The target was a corrinoid adenosyltransferase from the PVC group, possibly one domain of it: MRSGKMRVATGKGDDGKTRFGGREYFKDDLLIEALGQLDELVSALGMVYLYEPHWDMRAEIREIQDRLLMCARWLCATACGDETDSGELTAFLEELTRKCERLEQELHLEPRQVLPGENMSSTYLDHARVVARRCERRLVSLKRDGEVDPDVVLKVANRLSDYLWLLARRADLQVH

We started from this 77-residue minibinder: GRSPEEILEALEEKIEELREAALDGDSEASKALRFYRIILEMARSQGFENFEERLKEAAESYGLDAEAMVKAYEAVA

A model of the two together, with the target as the first chain:
Amino acid sequence: MRSGKMRVATGKGDDGKTRFGGREYFKDDLLIEALGQLDELVSALGMVYLYEPHWDMRAEIREIQDRLLMCARWLCATACGDETDSGELTAFLEELTRKCERLEQELHLEPRQVLPGENMSSTYLDHARVVARRCERRLVSLKRDGEVDPDVVLKVANRLSDYLWLLARRADLQVH
Amino acid sequence: GRSPEEILEALEEKIEELREAALDGDSEASKALRFYRIILEMARSQGFENFEERLKEAAESYGLDAEAMVKAYEAVA
Repeated sequence: MRSGKMRVATGKGDDGKTRFGGREYFKDDLLIEALGQLDELVSALGMVYLYEPHWDMRAEIREIQDRLLMCARWLCATACGDETDSGELTAFLEELTRKCERLEQELHLEPRQVLPGENMSSTYLDHARVVARRCERRLVSLKRDGEVDPDVVLKVANRLSDYLWLLARRADLQVH
Repeated sequence: GRSPEEILEALEEKIEELREAALDGDSEASKALRFYRIILEMARSQGFENFEERLKEAAESYGLDAEAMVKAYEAVA
């Protein structure tokens, strides 16, 4: 097993460029922006996790974070021309869809504008929701550019924002 | 057996190992990762009291293989 001290502040990237897959990118390239938005969404879900009191939902938030990292890996591999398999991500999309449908039936929500801020859990869920919506916009830009087709990743971002909204509404209804 | 603290550390180590494999496309690692995420959060929340029975109940509610989940726990306990 190799060991060694990690260096963090190396100066790499100070010129506004980054590398992966043997290729160099500007840090504001559409692919890099989309990957950065997925990373931001994973980070936003970290706050959701920290304020989630129920273990089953905490486990689910961790699984969502894992699946988003898989989305990022899939997108990188696709951009590099590697063979990719979206089966697990498609299954995840289908699971999110079923969860949305179940919550819609359980909550019987009426259409209304919601002002976030009622409690910590729902507030962070609403924040993660709008981060997911921004991630979706960047994936749409990437798709329209035509260089990389985000395929299932775009659908996951779209569905996840719906799911996070529903979870936030459920959190508003639950008394602490 | 191991102490609760030792089991939690083993769970975290196993999760890290499986996450790397799952990110590389290993579907068996991905299934195991889900088990260990559930096991870890259940243990952190209410400890290890009646744990195998609680794992079986959770597996059934998730539609997961209860025997496989208990075996996953036994591997680190």

The site lay on the target's helices, with aromatic Tyr49 and Trp55 at one end, Leu69, Met70 and Arg73 at the other, and charged residues such as Arg62, Glu63 and Asp66 between them. The binder faced it mainly with its second helix, helped by the first and third. Every structure and every change in binding you will hear about was computed, not measured.

The first candidate combined L23I and E41D. The binder's Leu23 had rested on the target's Leu69, Met70 and Arg73. Its Glu41 had lain against the target's Tyr49, Trp55, Arg58 and Ala59, with a hydrogen bond to Tyr49 and a salt bridge to Arg58. Predicted affinity went down sharply. No reliable pose emerged, and this pair alone could not tell us which substitution was responsible.

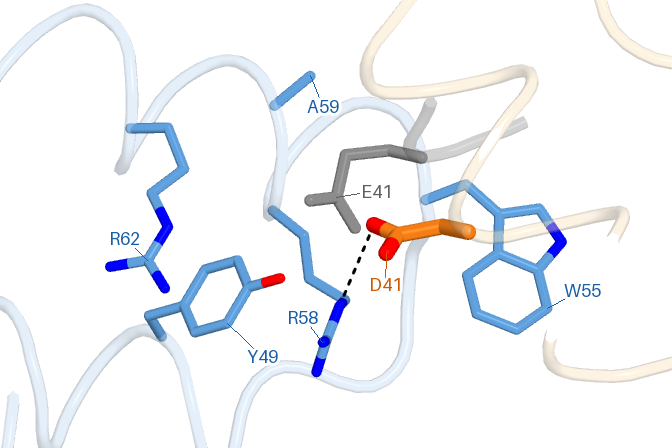
E41D near the target's Tyr49, Trp55, Arg58, Ala59 and Arg62, with the old side chain gray, the new one orange and target residues blue. Throughout, dashed lines are the polar contacts of just the one model drawn; the discussion ignores those that don't recur across predictions.

Next came S45G, at a binder serine that sat against the target's Trp55. Here the predicted verdict on binding was strongly unfavorable. Glycine made no lasting contact, and the interface shifted elsewhere, gaining salt bridges from the first helix but losing contacts from the binder's Ser30 and Leu33. Removing the side chain probably took support from the tryptophan and may have loosened the helix.

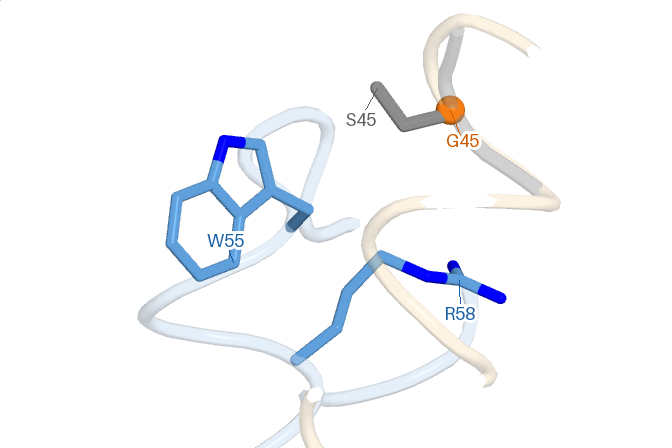
S45G beside the target's Trp55 and Arg58.

One position along, Q46E replaced a binder glutamine that had no consistent contact with the target. The model had this candidate binding about as before. Glutamate stayed clear of the target too, which probably explains why the added charge mattered little, although the binder's Leu23 slipped off the target's Arg73.

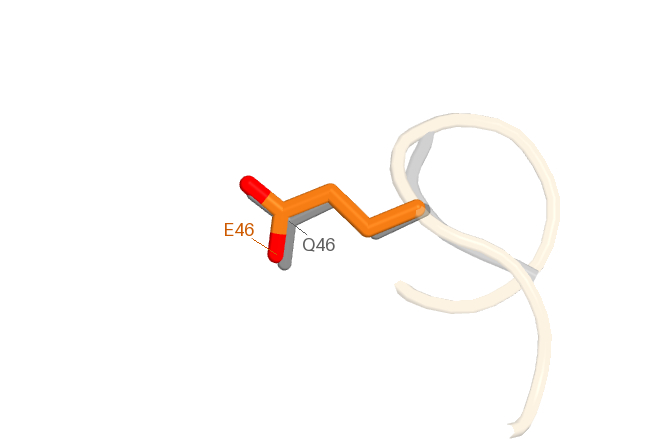
Q46E, with no target residue close enough to be drawn.

R34L and R37D then changed two binder arginines together. Arg34 had formed salt bridges with the target's Glu63 and Glu95, close to its Lys99. Arg37 had paired with the target's Asp66 while lying against its similarly charged Arg62. In short, much worse binding was predicted. The model could not place this binder with confidence. Losing both positive charges and putting an acid near Asp66 plausibly suited this acidic stretch poorly, though the two effects could not be separated.

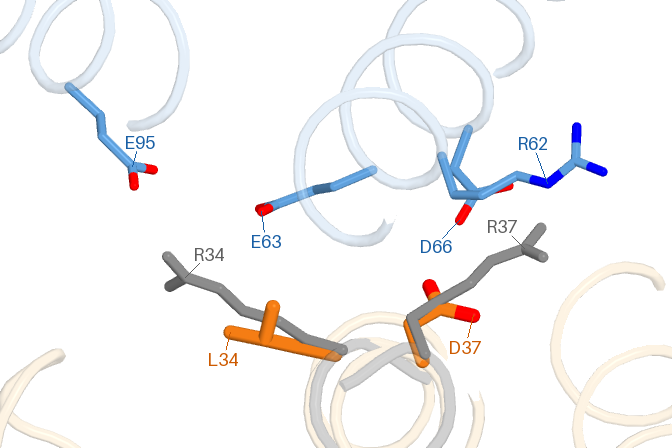
R37D and R34L laid onto the earlier design's pose, with the target's Arg62, Glu63, Asp66 and Glu95.

L23A trimmed the binder leucine that covered the target's Leu69, Met70 and Arg73. Compared with the best design so far, it produced far looser predicted binding. Alanine only grazed Arg73. The binder's Asp24 also lost its salt bridge to that arginine, and its Ser30 lost hydrogen bonds to the target's Arg67 and Glu88. A methyl group was probably too small to cover this greasy patch.

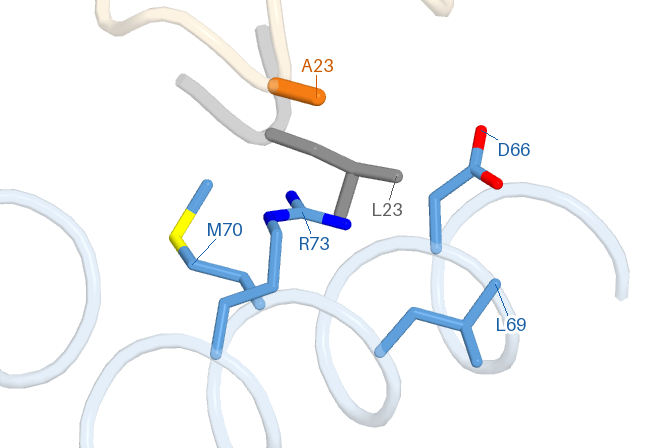
L23A facing the target's Asp66, Leu69, Met70 and Arg73.

E41R reversed the charge of the binder glutamate that linked the target's Tyr49 and Arg58. Computed binding afterward was much weaker. There was no trustworthy pose to inspect, but a longer, positive side chain would be expected to repel Arg58 and crowd its neighbors.

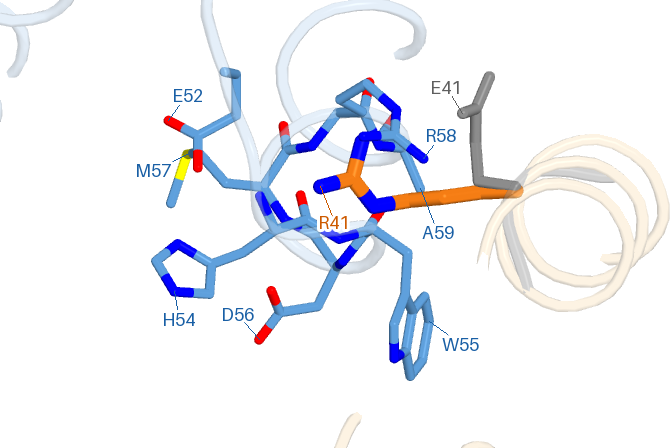
E41R laid onto the earlier design's pose, with the target's Glu52, His54, Trp55, Asp56, Met57, Arg58 and Ala59.

The next candidate brought in two aromatic rings, A22F and S45W. The binder's Ala22 had just brushed the target's Met70, and its Ser45 had touched Trp55. Predicted affinity went down. Phe22 reached the target's Asp66, Arg67 and Met70, and Trp45 met its Pro53 and Trp55, but the binder's Ser30 let go of the target's Glu88 and its Leu33 left Asp66. Notice that new contacts did not ensure a better design. One or both rings may have nudged the helices out of position.

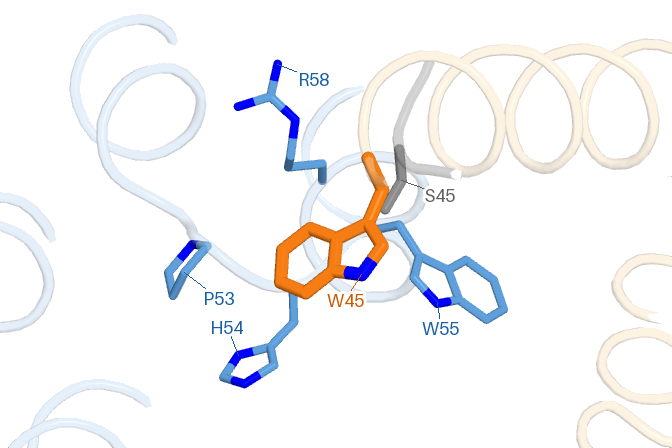
S45W beside the target's Pro53, His54, Trp55 and Arg58.

S45W was also paired with E41Q, so that two binder residues lying against the target's Trp55 changed, including the partner of its Arg58. The computed verdict was strongly unfavorable. No dependable pose came out. The lost charge, the added bulk or both could have been responsible.

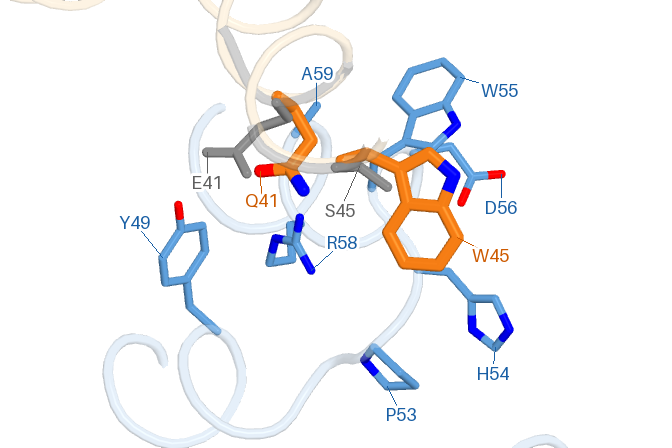
E41Q and S45W laid onto the earlier design's pose, with the target's Tyr49, Pro53, His54, Trp55, Asp56, Arg58 and Ala59.

R37H revisited the binder arginine that paired with the target's Asp66 while pressing against its Arg62. This substitution was predicted to make the binder bind better, and the candidate became the best design so far. Histidine settled against the target's Ala59 and Arg62 and hydrogen-bonded to Asp66, which also gained a salt bridge from the binder's Arg19. A compact, largely neutral ring probably relieved the repulsion from Arg62 while still giving Asp66 a partner.

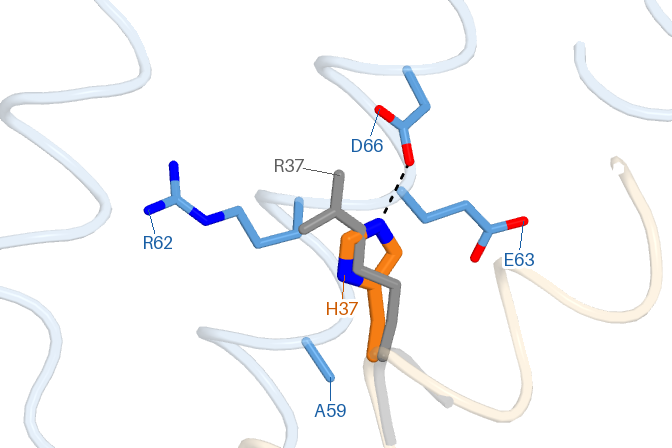
R37H among the target's Ala59, Arg62, Glu63 and Asp66.

With His37 carried forward, R44K changed a binder arginine that hydrogen-bonded to the target's Tyr49. The short version was likely no change in binding. Lysine made the same bond, so either long, positive donor seemed to serve, and Arg44 stayed.

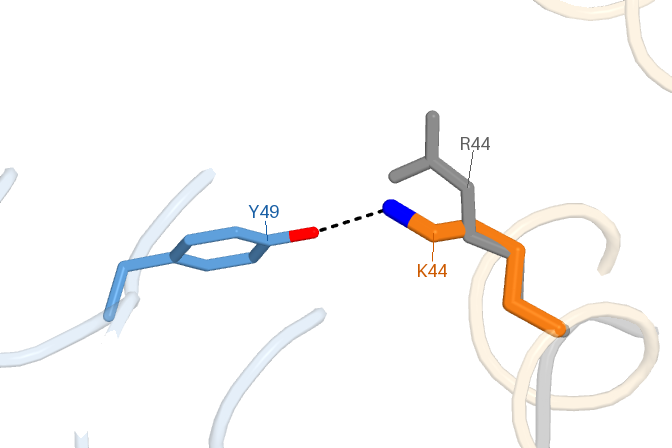
R44K beside the target's Tyr49.

R34Y put a ring in place of the binder arginine that bridged the target's Glu63 and Glu95. Against the best design so far, it gave far looser modelled binding. The pose became uncertain, as it had in the candidate containing R34L. Neither replacement could form salt bridges, which suggested that these glutamates needed a positive partner, despite the target's Lys99 nearby.

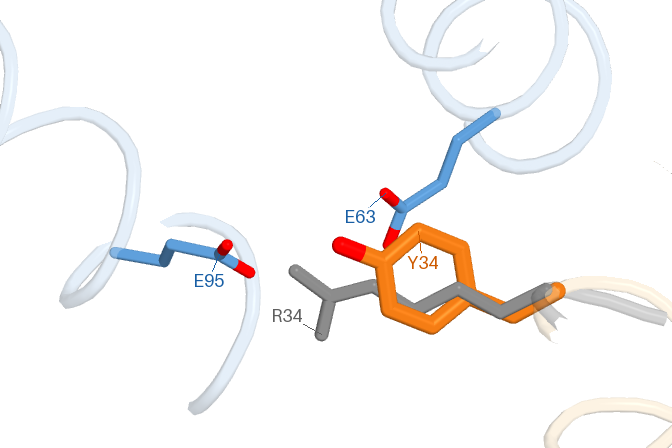
R34Y laid onto the earlier design's pose, with the target's Glu63 and Glu95.

Then came Q46E together with Y62F. The binder's Gln46 had made no regular contact, while its Tyr62, on the third helix, leaned on the target's Trp55. Predicted binding afterward was stronger, and both substitutions passed into the best design so far. Glu46 skimmed Trp55, and Phe62 lay against both Trp55 and the target's Asp56. Because Q46E alone had made little difference earlier, Y62F was the likelier cause, though it was never tried alone. Dropping the hydroxyl may have let the ring sit more comfortably there.

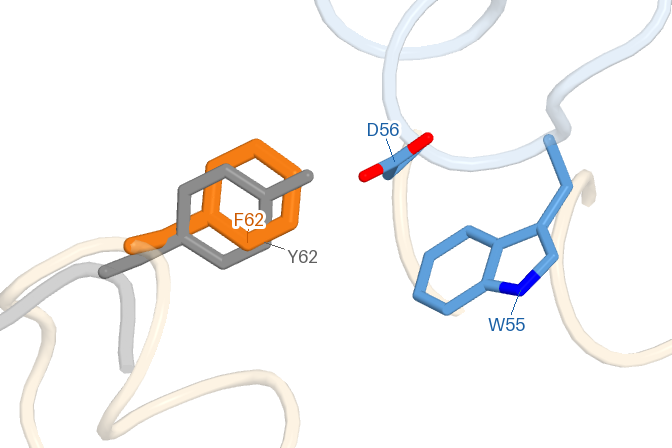
Y62F beside the target's Trp55 and Asp56.

E46I swapped that new binder glutamate, at the fringe of the target's Trp55, for a hydrophobic residue. Predicted affinity stayed about the same. Isoleucine was just as marginal. The binder's Ala58 picked up contact with Trp55, while its Leu23 lost a backbone hydrogen bond to the target's Arg73. Position 46 seemed too peripheral for its chemistry to matter much, and Glu46 remained.

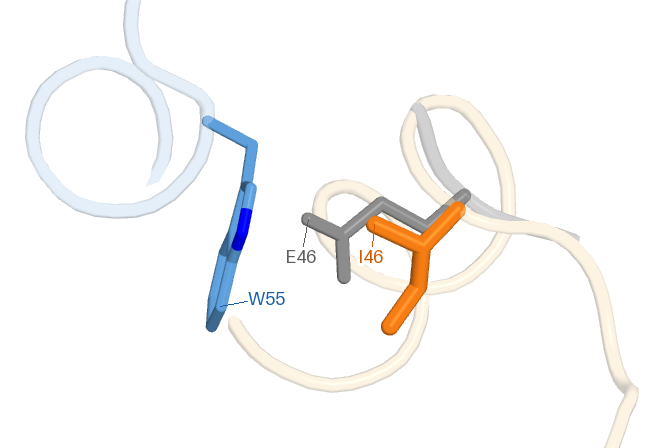
E46I near the target's Trp55.

L23I now came on its own, at the binder leucine that covered the target's Leu69, Met70 and Arg73 and whose backbone bonded to Arg73. The modelled verdict was roughly neutral, so leucine was kept. Isoleucine covered the same residues without the backbone bond. The binder's Glu20 gained a salt bridge to Arg73, and its Ser30 lost its hydrogen bonds. Similar hydrophobic bulk apparently sufficed, which cast suspicion on E41D in the first candidate.

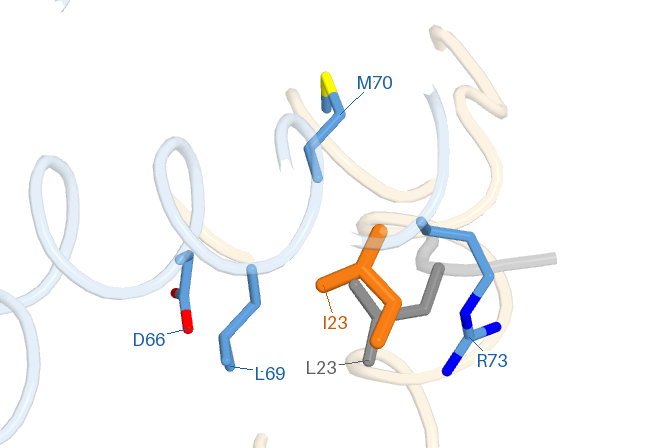
L23I facing the target's Asp66, Leu69, Met70 and Arg73.

L23A and E41N shortened both that leucine and the binder glutamate nestled among the target's Tyr49, Trp55, Arg58 and Ala59. The pair was predicted to make the binder bind worse. Ala23 kept the target's Leu69 and Arg73 but missed Met70. Asn41 retained the glutamate's neighbors, with a hydrogen bond replacing the salt bridge to Arg58. Either loss could have contributed. The drop was milder than L23A alone had caused in the starting design, but the backgrounds differed, so we could not credit asparagine.

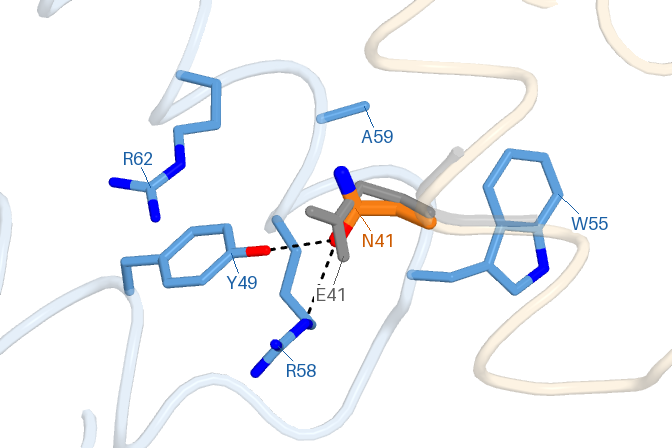
E41N among the target's Tyr49, Trp55, Arg58, Ala59 and Arg62.

E41D by itself kept the charge but took one carbon from the binder side chain that touched the target's Tyr49, Trp55, Arg58 and Ala59. In brief, the prediction was much worse binding. Aspartate preserved the hydrogen bond and salt bridge but lost touch with Trp55. That may have mattered, though the contacts hardly explained so large a drop. Charge alone was evidently not enough.

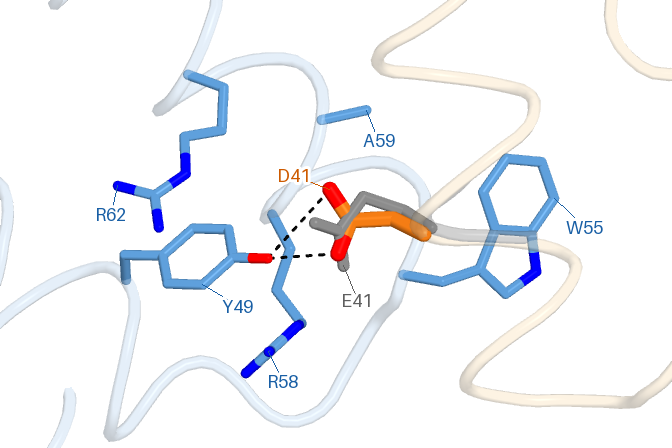
E41D among the target's Tyr49, Trp55, Arg58, Ala59 and Arg62.

S30A and S45A removed two binder hydroxyls. Ser30 had hydrogen-bonded to the target's Arg67 and Glu88, and Ser45 had rested on its Trp55. Compared with the best design so far, the pair produced about equivalent predicted binding, and both serines stayed. Ala30 traded its polar bonds for contact with the target's Met70, while Ala45 still touched Trp55. Neither hydroxyl looked essential, and at position 45 a methyl apparently supplied what glycine could not.

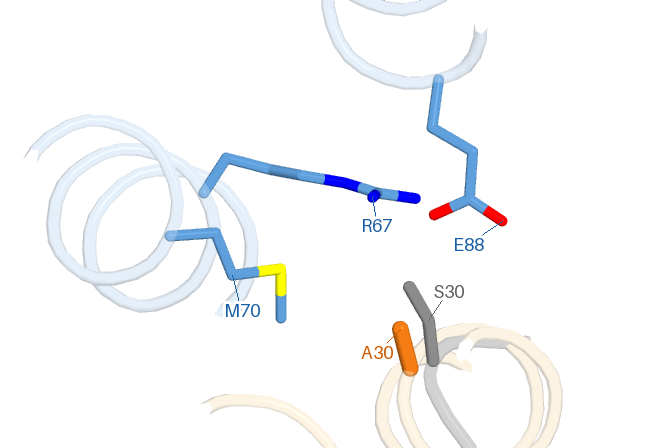
S30A near the target's Arg67, Met70 and Glu88.

The best design overall carried R37H, Q46E and Y62F. It had a confidently modelled interface and was predicted to bind far better than the start. Its sequence was: GRSPEEILEALEEKIEELREAALDGDSEASKALRFYHIILEMARSEGFENFEERLKEAAESFGLDAEAMVKAYEAVA

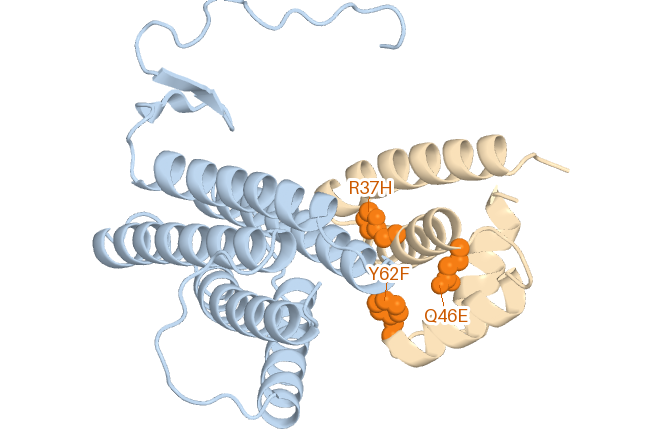
The whole final complex, with the target pale blue, the binder pale orange and side chains that differ from the start as orange spheres.

So what did this target want from a binder? At one end, the predictions favored leucine or isoleucine at binder position 23, covering the target's Leu69, Met70 and Arg73. In the middle, they favored arginine at 34 for the target's Glu63 and Glu95, and histidine at 37, between its Arg62 and Asp66. At the other end, they favored glutamate at 41, reaching the target's Tyr49, Trp55 and Arg58. Around Trp55, alongside the binder's untested Ile38 and Met42, they favored a small side chain at 45 and probably phenylalanine at 62. Binder positions 30, 44 and 46 tolerated the substitutions tried.

The predictions argued against alanine at 23, losing the positive charge at 34, shortening or reversing the acid at 41, and glycine at 45. With less certainty, since these came only in pairs, they also discouraged an acid at 37 and large rings at 22 and 45.